# Fitting a Minibinder to a HEPN Domain Surface

A binder for this site had to cover a hydrophobic surface while accommodating charges of both signs around it. Burying nonpolar side chains is generally favorable, but a charged group drawn away from water needs a suitable partner. The target was a RiboL-PSP-HEPN domain-containing protein from the Bacteroidota/Chlorobiota group, and the design was an 86-residue minibinder.

Target sequence: MKNKEALDSIESCVDELQRIFHLIEGFGHTSPIVPFLTNYAIVKSCGTVEFCFKTIISDIHSEQSPQIVNYVDSTIRNSSMNPSLDNICKTLKKFDTSWNDIFKDKLKAHEDTQRIKSSLDSLNTARNTFAHGQTPPSSFENIRTYFKDTVEVLKILDDVVGS

Starting binder: SEEEREELKEQIIRLAKSLQKRIRKELKEYPDNFSDDEFKERAFEFIELLDEIKEEVEDDMADENLLLIEKILSEFTEIIREAIKR

Predicted starting complex, target first:
Amino acid sequence: MKNKEALDSIESCVDELQRIFHLIEGFGHTSPIVPFLTNYAIVKSCGTVEFCFKTIISDIHSEQSPQIVNYVDSTIRNSSMNPSLDNICKTLKKFDTSWNDIFKDKLKAHEDTQRIKSSLDSLNTARNTFAHGQTPPSSFENIRTYFKDTVEVLKILDDVVGS
Amino acid sequence: SEEEREELKEQIIRLAKSLQKRIRKELKEYPDNFSDDEFKERAFEFIELLDEIKEEVEDDMADENLLLIEKILSEFTEIIREAIKR
Repeated sequence: MKNKEALDSIESCVDELQRIFHLIEGFGHTSPIVPFLTNYAIVKSCGTVEFCFKTIISDIHSEQSPQIVNYVDSTIRNSSMNPSLDNICKTLKKFDTSWNDIFKDKLKAHEDTQRIKSSLDSLNTARNTFAHGQTPPSSFENIRTYFKDTVEVLKILDDVVGS
Repeated sequence: SEEEREELKEQIIRLAKSLQKRIRKELKEYPDNFSDDEFKERAFEFIELLDEIKEEVEDDMADENLLLIEKILSEFTEIIREAIKR
């Protein structure tokens, strides 16, 4: 991964998820603290994916005019956007339809394409379920898996815009 | 608004500090509840996680994520308050 801020954010999230794993193992899986730790893991993981996708796309434009940088910052970097596959594709199209085509092709060519796409969707669904006041059905171990798989999507994105 | 964002950050920090203070008080006043070294170590790790949350809130975090974190900490704090009343 070429984008350093995205990589650092991913590594920080992995470290926090490992700490949450230790807490759950120590307190026990039936502990009343587990739902709150799982909800934090959902927010941290999905928020990390959102930060990474926005940062990866926005950073390519950092050397443009101040007016263009301000436009990219206000519409992408500082926007609130669920990191769904659809939103990633729509954001790429705003800059270059060939980026979106290459991204989709590389995603389709990935050995685990169905799993990593499903994991990204499941992570977004878990976050949306929690945000709407419901209990997400996902376990903490599901969230760890979803985040790991979603990092593969971010690596493809980083490769496409960094070319 | 920026004032509303700062109030939300201050609330999250207050909730995190209150939880940490409660955990430290339990460790000090009721050491028999933590006689298992593994359980005691997990309590310190939870305090560290709350420190990390406070640091992340001080960064430029999206407003939607601040609201969700406040919701998480508020729900946990209320559960602890109900347990204390018993």

Binder helices 2 and 3 lay across target L23, F27, I33, F36, Y40, V43 and F130, and also met the target's charged E16, R19, K44 and R127. All structures and binding changes here were computed predictions, and none was measured. Each step began from the best design so far, called the baseline, and was compared with it.

## The face of helix 3

The first step was E75K, and this variant, modelled in complex with the target, was seemingly a weaker binder. Binder E75, on helix 3, had made no consistent contact with the target. The lysine variant could not be placed reliably, so the contacts did not explain the loss. The starting design remained the baseline.

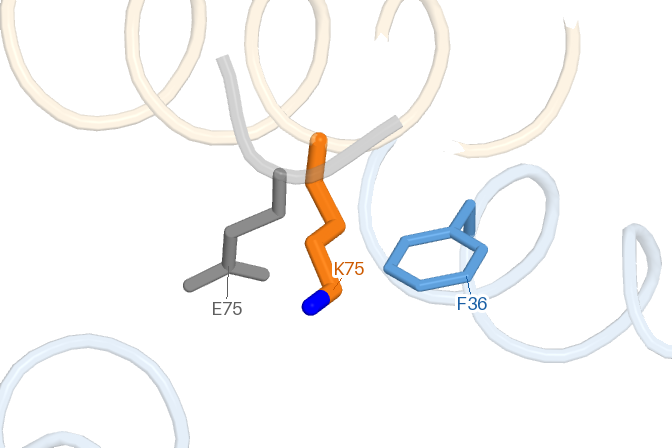
E75K is shown with target F36, with the old side chain in gray, the new one in orange and the target residue in blue. In every panel, a dashed line is a polar contact in that particular model; only those that persist from model to model count as bonds in the text.

Step 2 combined N65D and L68M, which were predicted to improve affinity greatly. Binder N65 had formed a hydrogen bond with target R127, whereas aspartate formed a salt bridge with it and also touched target V43. Methionine at 68 kept leucine's target neighbors, V43, R127, F130 and A131, while binder E64 stopped resting against R127. The new charge pair was a plausible source of the gain, although this step did not separate the substitutions. Both were carried forward.

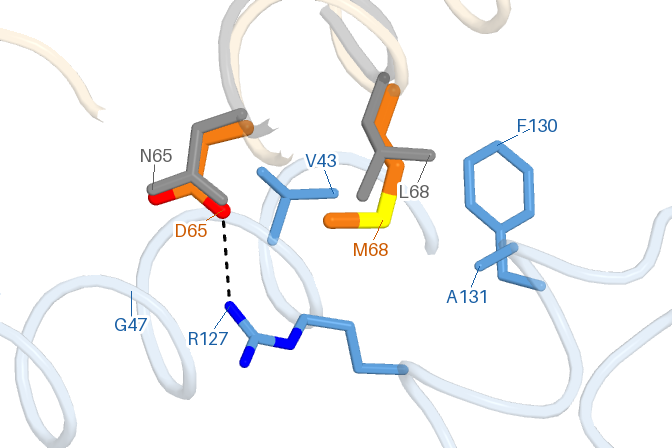
N65D and L68M are shown with target V43, G47, R127, F130 and A131.

## Along helix 2

With R42K in step 3, predicted affinity decreased. Binder R42 had lain against target L23, G26 and F27, but lysine reached only G26 and F27. Since the positive charge was preserved, the loss probably reflected side-chain reach or shape. Arginine was retained.

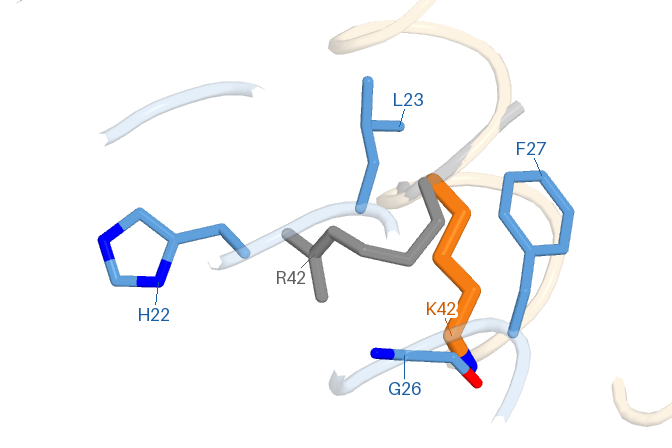
R42K is shown with target H22, L23, G26 and F27.

The E52R variant of step 4 was modelled as a stronger binder. Binder E52 had formed a salt bridge with target R19 while lying close to the negative target E16. Arginine reversed the arrangement, pairing with E16 and lying alongside R19 despite their shared charge.

Binder E56 was also no longer close to E16, which suggested that a very acidic stretch of the binder had become better matched to the target. Binder E48 and L49 lost contacts with R19, but binder F46 gained target L37 and binder I69 gained target Y40. E52R joined the baseline.

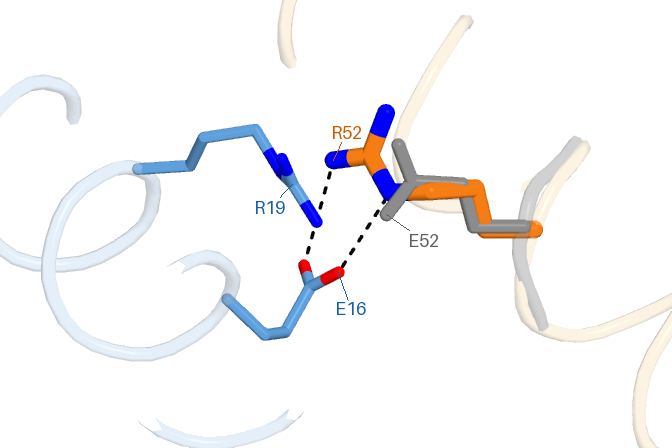
E52R is shown with target E16 and R19.

Step 5, R52D, was predicted to weaken affinity sharply. Aspartate paired with target R19, as did binder E48, but it put negative charge back beside target E16. Contacts from binder F46 to target L37 and from binder L73 to target F36 also disappeared. Salt bridges to R19 apparently could not replace what arginine had provided, and R52 stayed.

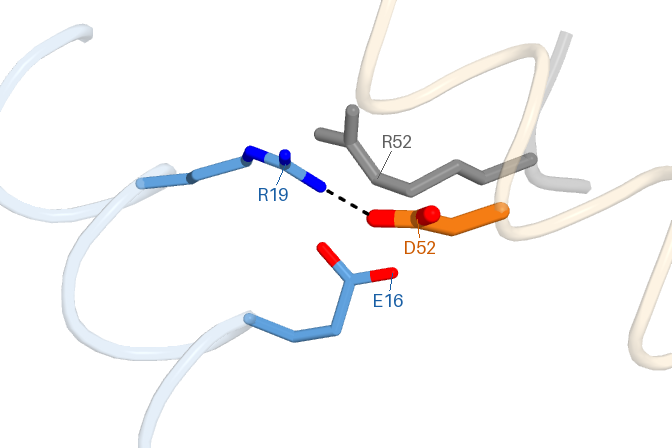
R52D is shown with target E16 and R19.

When E45R and R52K were made together in step 6, expected affinity fell steeply. Binder R45 rested against target H22 and L23, replacing glutamate's hydrogen bond to H22. Binder K52 touched target E16 without forming a salt bridge, binder E56 again lay near E16, and binder F39 lost target F27. Positive charge alone may have been insufficient at 52, but E45R could also have caused the loss. Neither was kept.

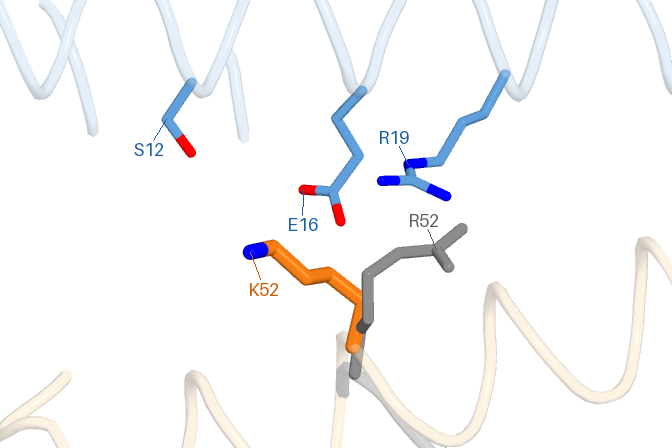
R52K is shown with target S12, E16 and R19.

The variant of step 7, carrying R42A and E45L, seemed about as good a binder as the baseline when modelled. In the baseline, binder R42 now touched target H22 as well as L23, G26 and F27, and alanine kept all but H22. Leucine at 45 exchanged the H22 hydrogen bond for contact with L23. Binder F46 gained target F27, while binder F46, I72 and L73 lost target F36. Gains and losses may have balanced, and the baseline was unchanged.

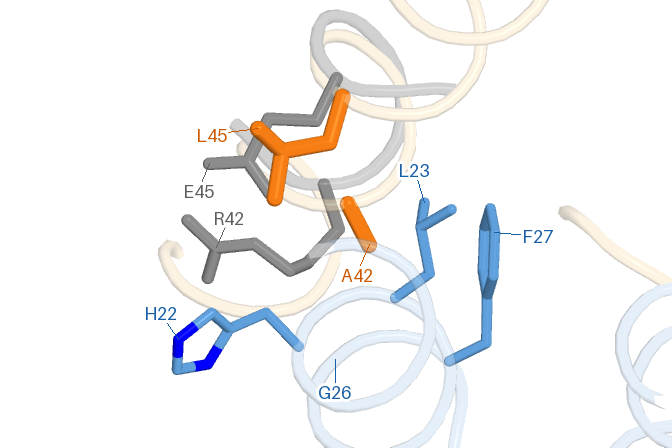
R42A and E45L are shown with target H22, L23, G26 and F27.

## Around target F36 and F27

Step 8 paired L50V with E75I and was predicted to weaken affinity greatly. Binder L50 had only grazed target F36, and the shorter valine made no lasting contact. Binder E75 had brushed target N39 and F130, whereas isoleucine settled against F36. Meanwhile, binder F46, I72 and L73 lost that ring. The same losses had been tolerated in step 7, so they did not fully explain the result. The pair was discarded.

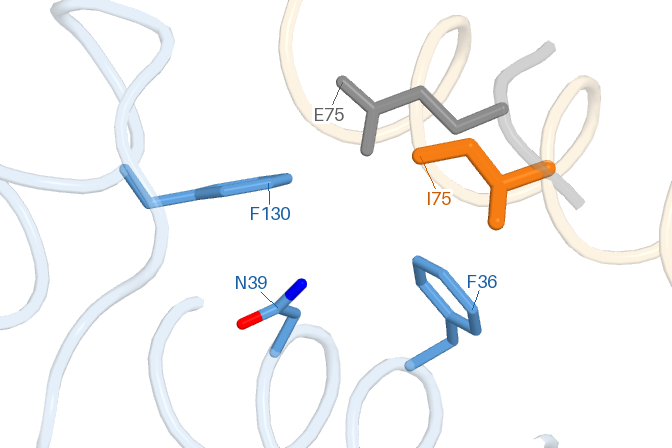
E75I is shown with target F36, N39 and F130.

With R42L and L73W in step 9, computed affinity dropped far below the baseline. Binder R42 had covered the target patch around F27, and binder L73 had touched target F36. The variant gave no dependable arrangement from which to read new contacts. A bulky tryptophan might have crowded the interface, but its effect could not be separated from that of R42L. Neither was retained.

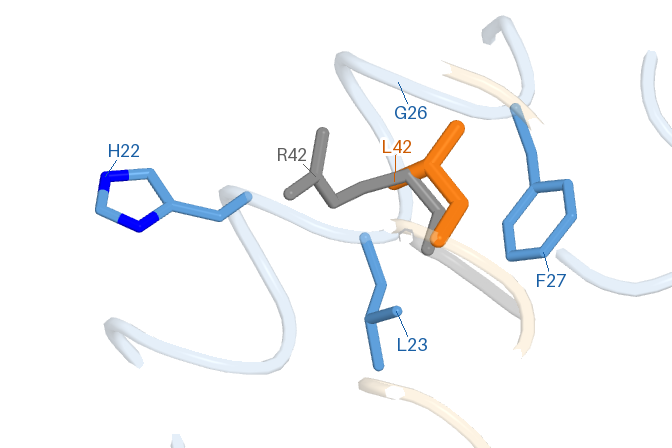
R42L is shown with target H22, L23, G26 and F27.

The R42N variant of step 10, modelled with the target, was seemingly no different as a binder. Asparagine lost target H22 and L23, kept G26 and F27, and added a hydrogen bond to the G26 backbone. That bond may have compensated for its shorter reach. The baseline kept arginine.

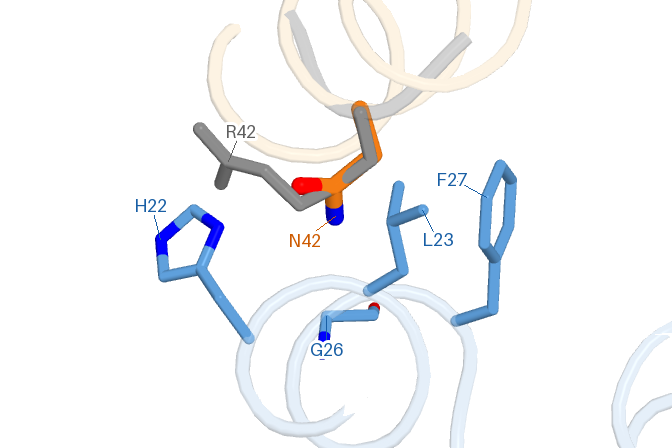
R42N is shown with target H22, L23, G26 and F27.

Step 11, R42I, was predicted to weaken affinity. Like asparagine, isoleucine touched only target G26 and F27, but its side chain could not form a hydrogen bond. Binder R52 also ceased to lie against target R19. Taken with the lysine result, this suggested that giving up target L23 was costly unless another interaction replaced it. R42I was set aside.

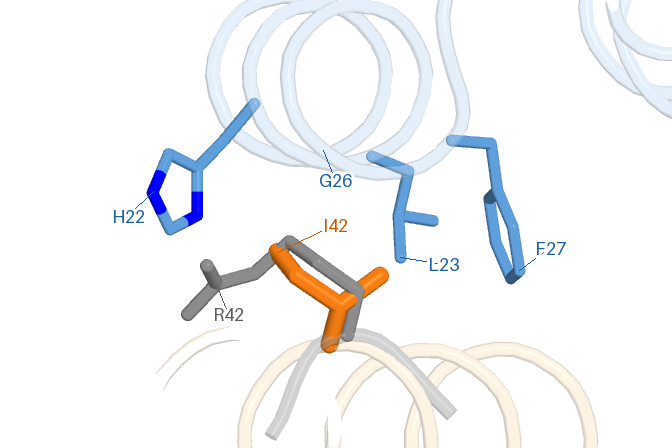
R42I is shown with target H22, L23, G26 and F27.

## Around target F130 and R127

With K71A in step 12, predicted affinity stayed about level. Binder K71 had leaned on target F130 and formed a hydrogen bond to its backbone, while alanine made no persistent contact. Those interactions apparently contributed little, or were offset by new packing between binder R52 and target E16. Lysine remained in the baseline.

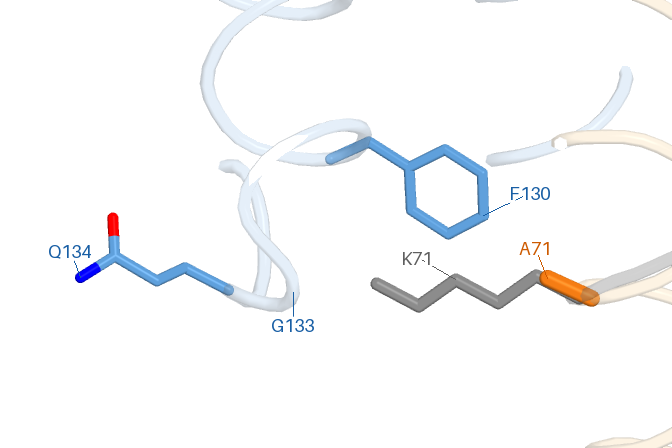
K71A is shown with target F130, G133 and Q134.

The D65L variant of step 13 was modelled as a much weaker binder. Binder D65 had touched target V43 and paired with target R127, and with leucine the binder's placement became uncertain. Leucine could offer the arginine neither aspartate's charge nor the original asparagine's hydrogen bond, which suggested that this position needed a polar partner for R127. D65 was retained.

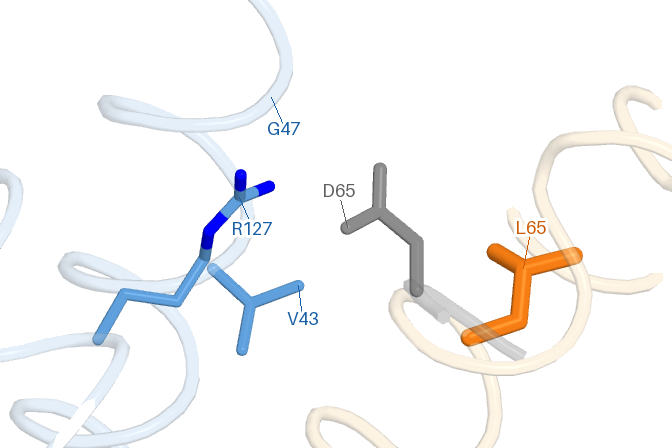
D65L, laid onto the earlier design's pose, is shown with target V43, G47 and R127.

## The charged rim and the hydrophobic surface beside it

Step 14, R52A, was predicted to weaken affinity severely. Alanine scarcely reached target E16 or R19, so the salt bridge to E16 vanished. Binder E56 again lay near E16, and binder F46 lost target I33 and L37, although binder E48 regained its bridge to R19. Because alanine added no negative charge, arginine appeared to make a contribution of its own beyond removing repulsion. It stayed in place.

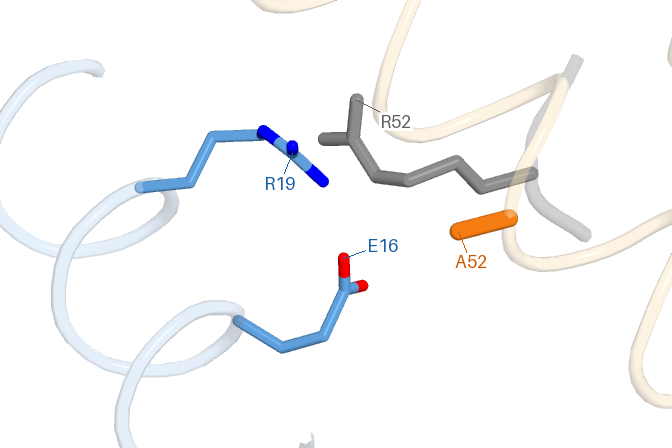
R52A is shown with target E16 and R19.

When step 15 combined R52D with M68L, expected affinity decreased. Binder D52 again sat beside target E16 and paired with target R19, while binder L49 gained contact with both. Leucine at 68 touched the same target residues as methionine. The loss was milder than with R52D alone, so leucine seemed at least as suitable as methionine in this background. This pointed indirectly to N65D as the source of the gain in step 2. The baseline was unchanged.

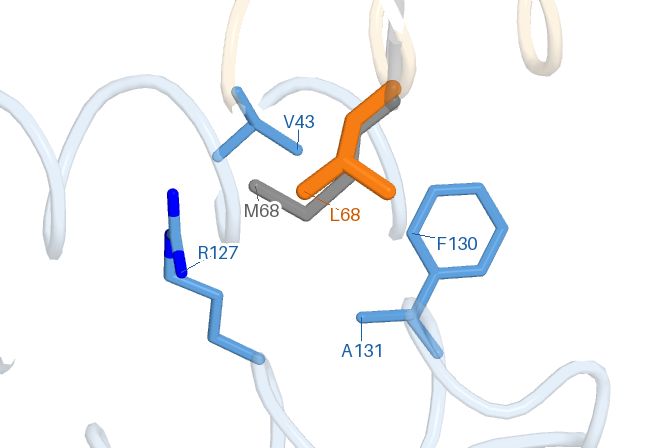
M68L is shown with target V43, R127, F130 and A131.

The modelled F39R variant of step 16 seemed to bind about as well as the baseline. Binder F39, on helix 2, had rested against target F27, whereas arginine only skimmed G26 and F27. The aromatic contact thus appeared dispensable, perhaps because binder R42 also covered F27. The substitution was not adopted.

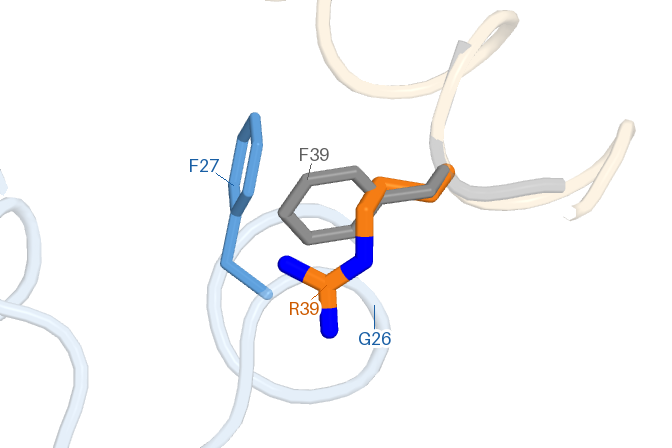
F39R is shown with target G26 and F27.

Step 17 introduced I53Y and I79V, which were predicted to reduce affinity greatly. Binder I53 had sat against target Y40, while binder I79 had made only a glancing contact with target P32. No reliable complex emerged for the variant. Tyrosine may have been too large for the space beside Y40, but neither substitution was tested alone. Both isoleucines were retained.

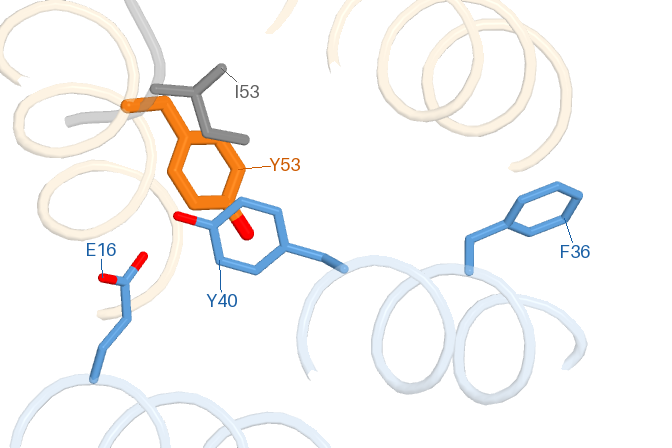
I53Y is shown with target E16, F36 and Y40.

With R42Q and R52E in step 18, computed affinity fell sharply. Glutamine kept target L23, G26 and F27 but lost H22. Glutamate at 52 paired with target R19 and restored the like charge beside target E16. Binder F46 also lost target F36 and L37, and binder I72 lost F36. The result agreed with those for other acidic residues at 52, although R42Q may have contributed. Neither was carried forward.

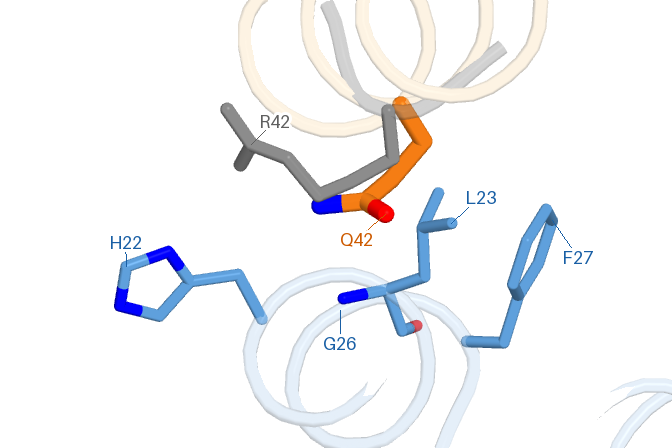
R42Q is shown with target H22, L23, G26 and F27.

## The whole interface

The best design was the baseline established in step 4, carrying E52R, N65D and L68M. It was predicted to bind far better than the starting design, and its interface was modelled with confidence.

Final binder: SEEEREELKEQIIRLAKSLQKRIRKELKEYPDNFSDDEFKERAFEFIELLDRIKEEVEDDMADEDLLMIEKILSEFTEIIREAIKR

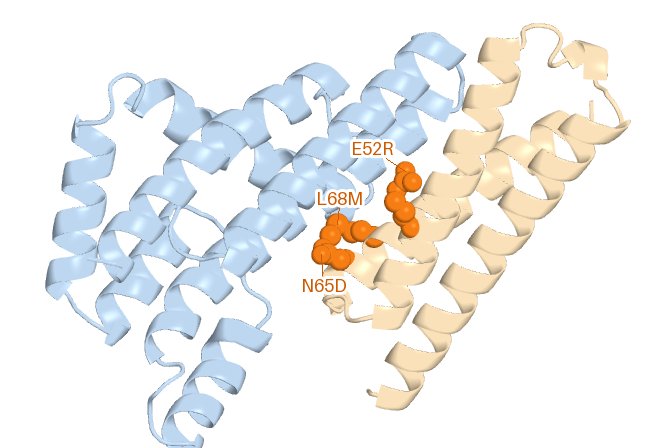
The final complex is shown with the target in pale blue, the binder in pale orange and the side chains that differ from the start as orange spheres.

The predictions favored a hydrophobic center flanked by well-placed charges. The clearest preferences were for arginine at binder position 52, paired with target E16, and aspartate at 65, paired with target R127. Between them, binder F46, L49, I53, M68, I69, I72, L73 and F76 covered target I33, F36, L37, Y40, V43 and F130, while binder E56 engaged target Y40 and K44. These positions were not varied singly, though leucine appeared a reasonable alternative at 68.

At binder position 42, the predictions favored arginine's broad reach or asparagine's backbone hydrogen bond over lysine or isoleucine, while F39R and K71A were tolerated. They argued against an acidic residue or alanine at 52, leucine at 65 and lysine at 75. More tentatively, because the substitutions came in pairs, they also disfavored large aromatic residues at 53 and 73, E45R with R52K, and L50V with E75I.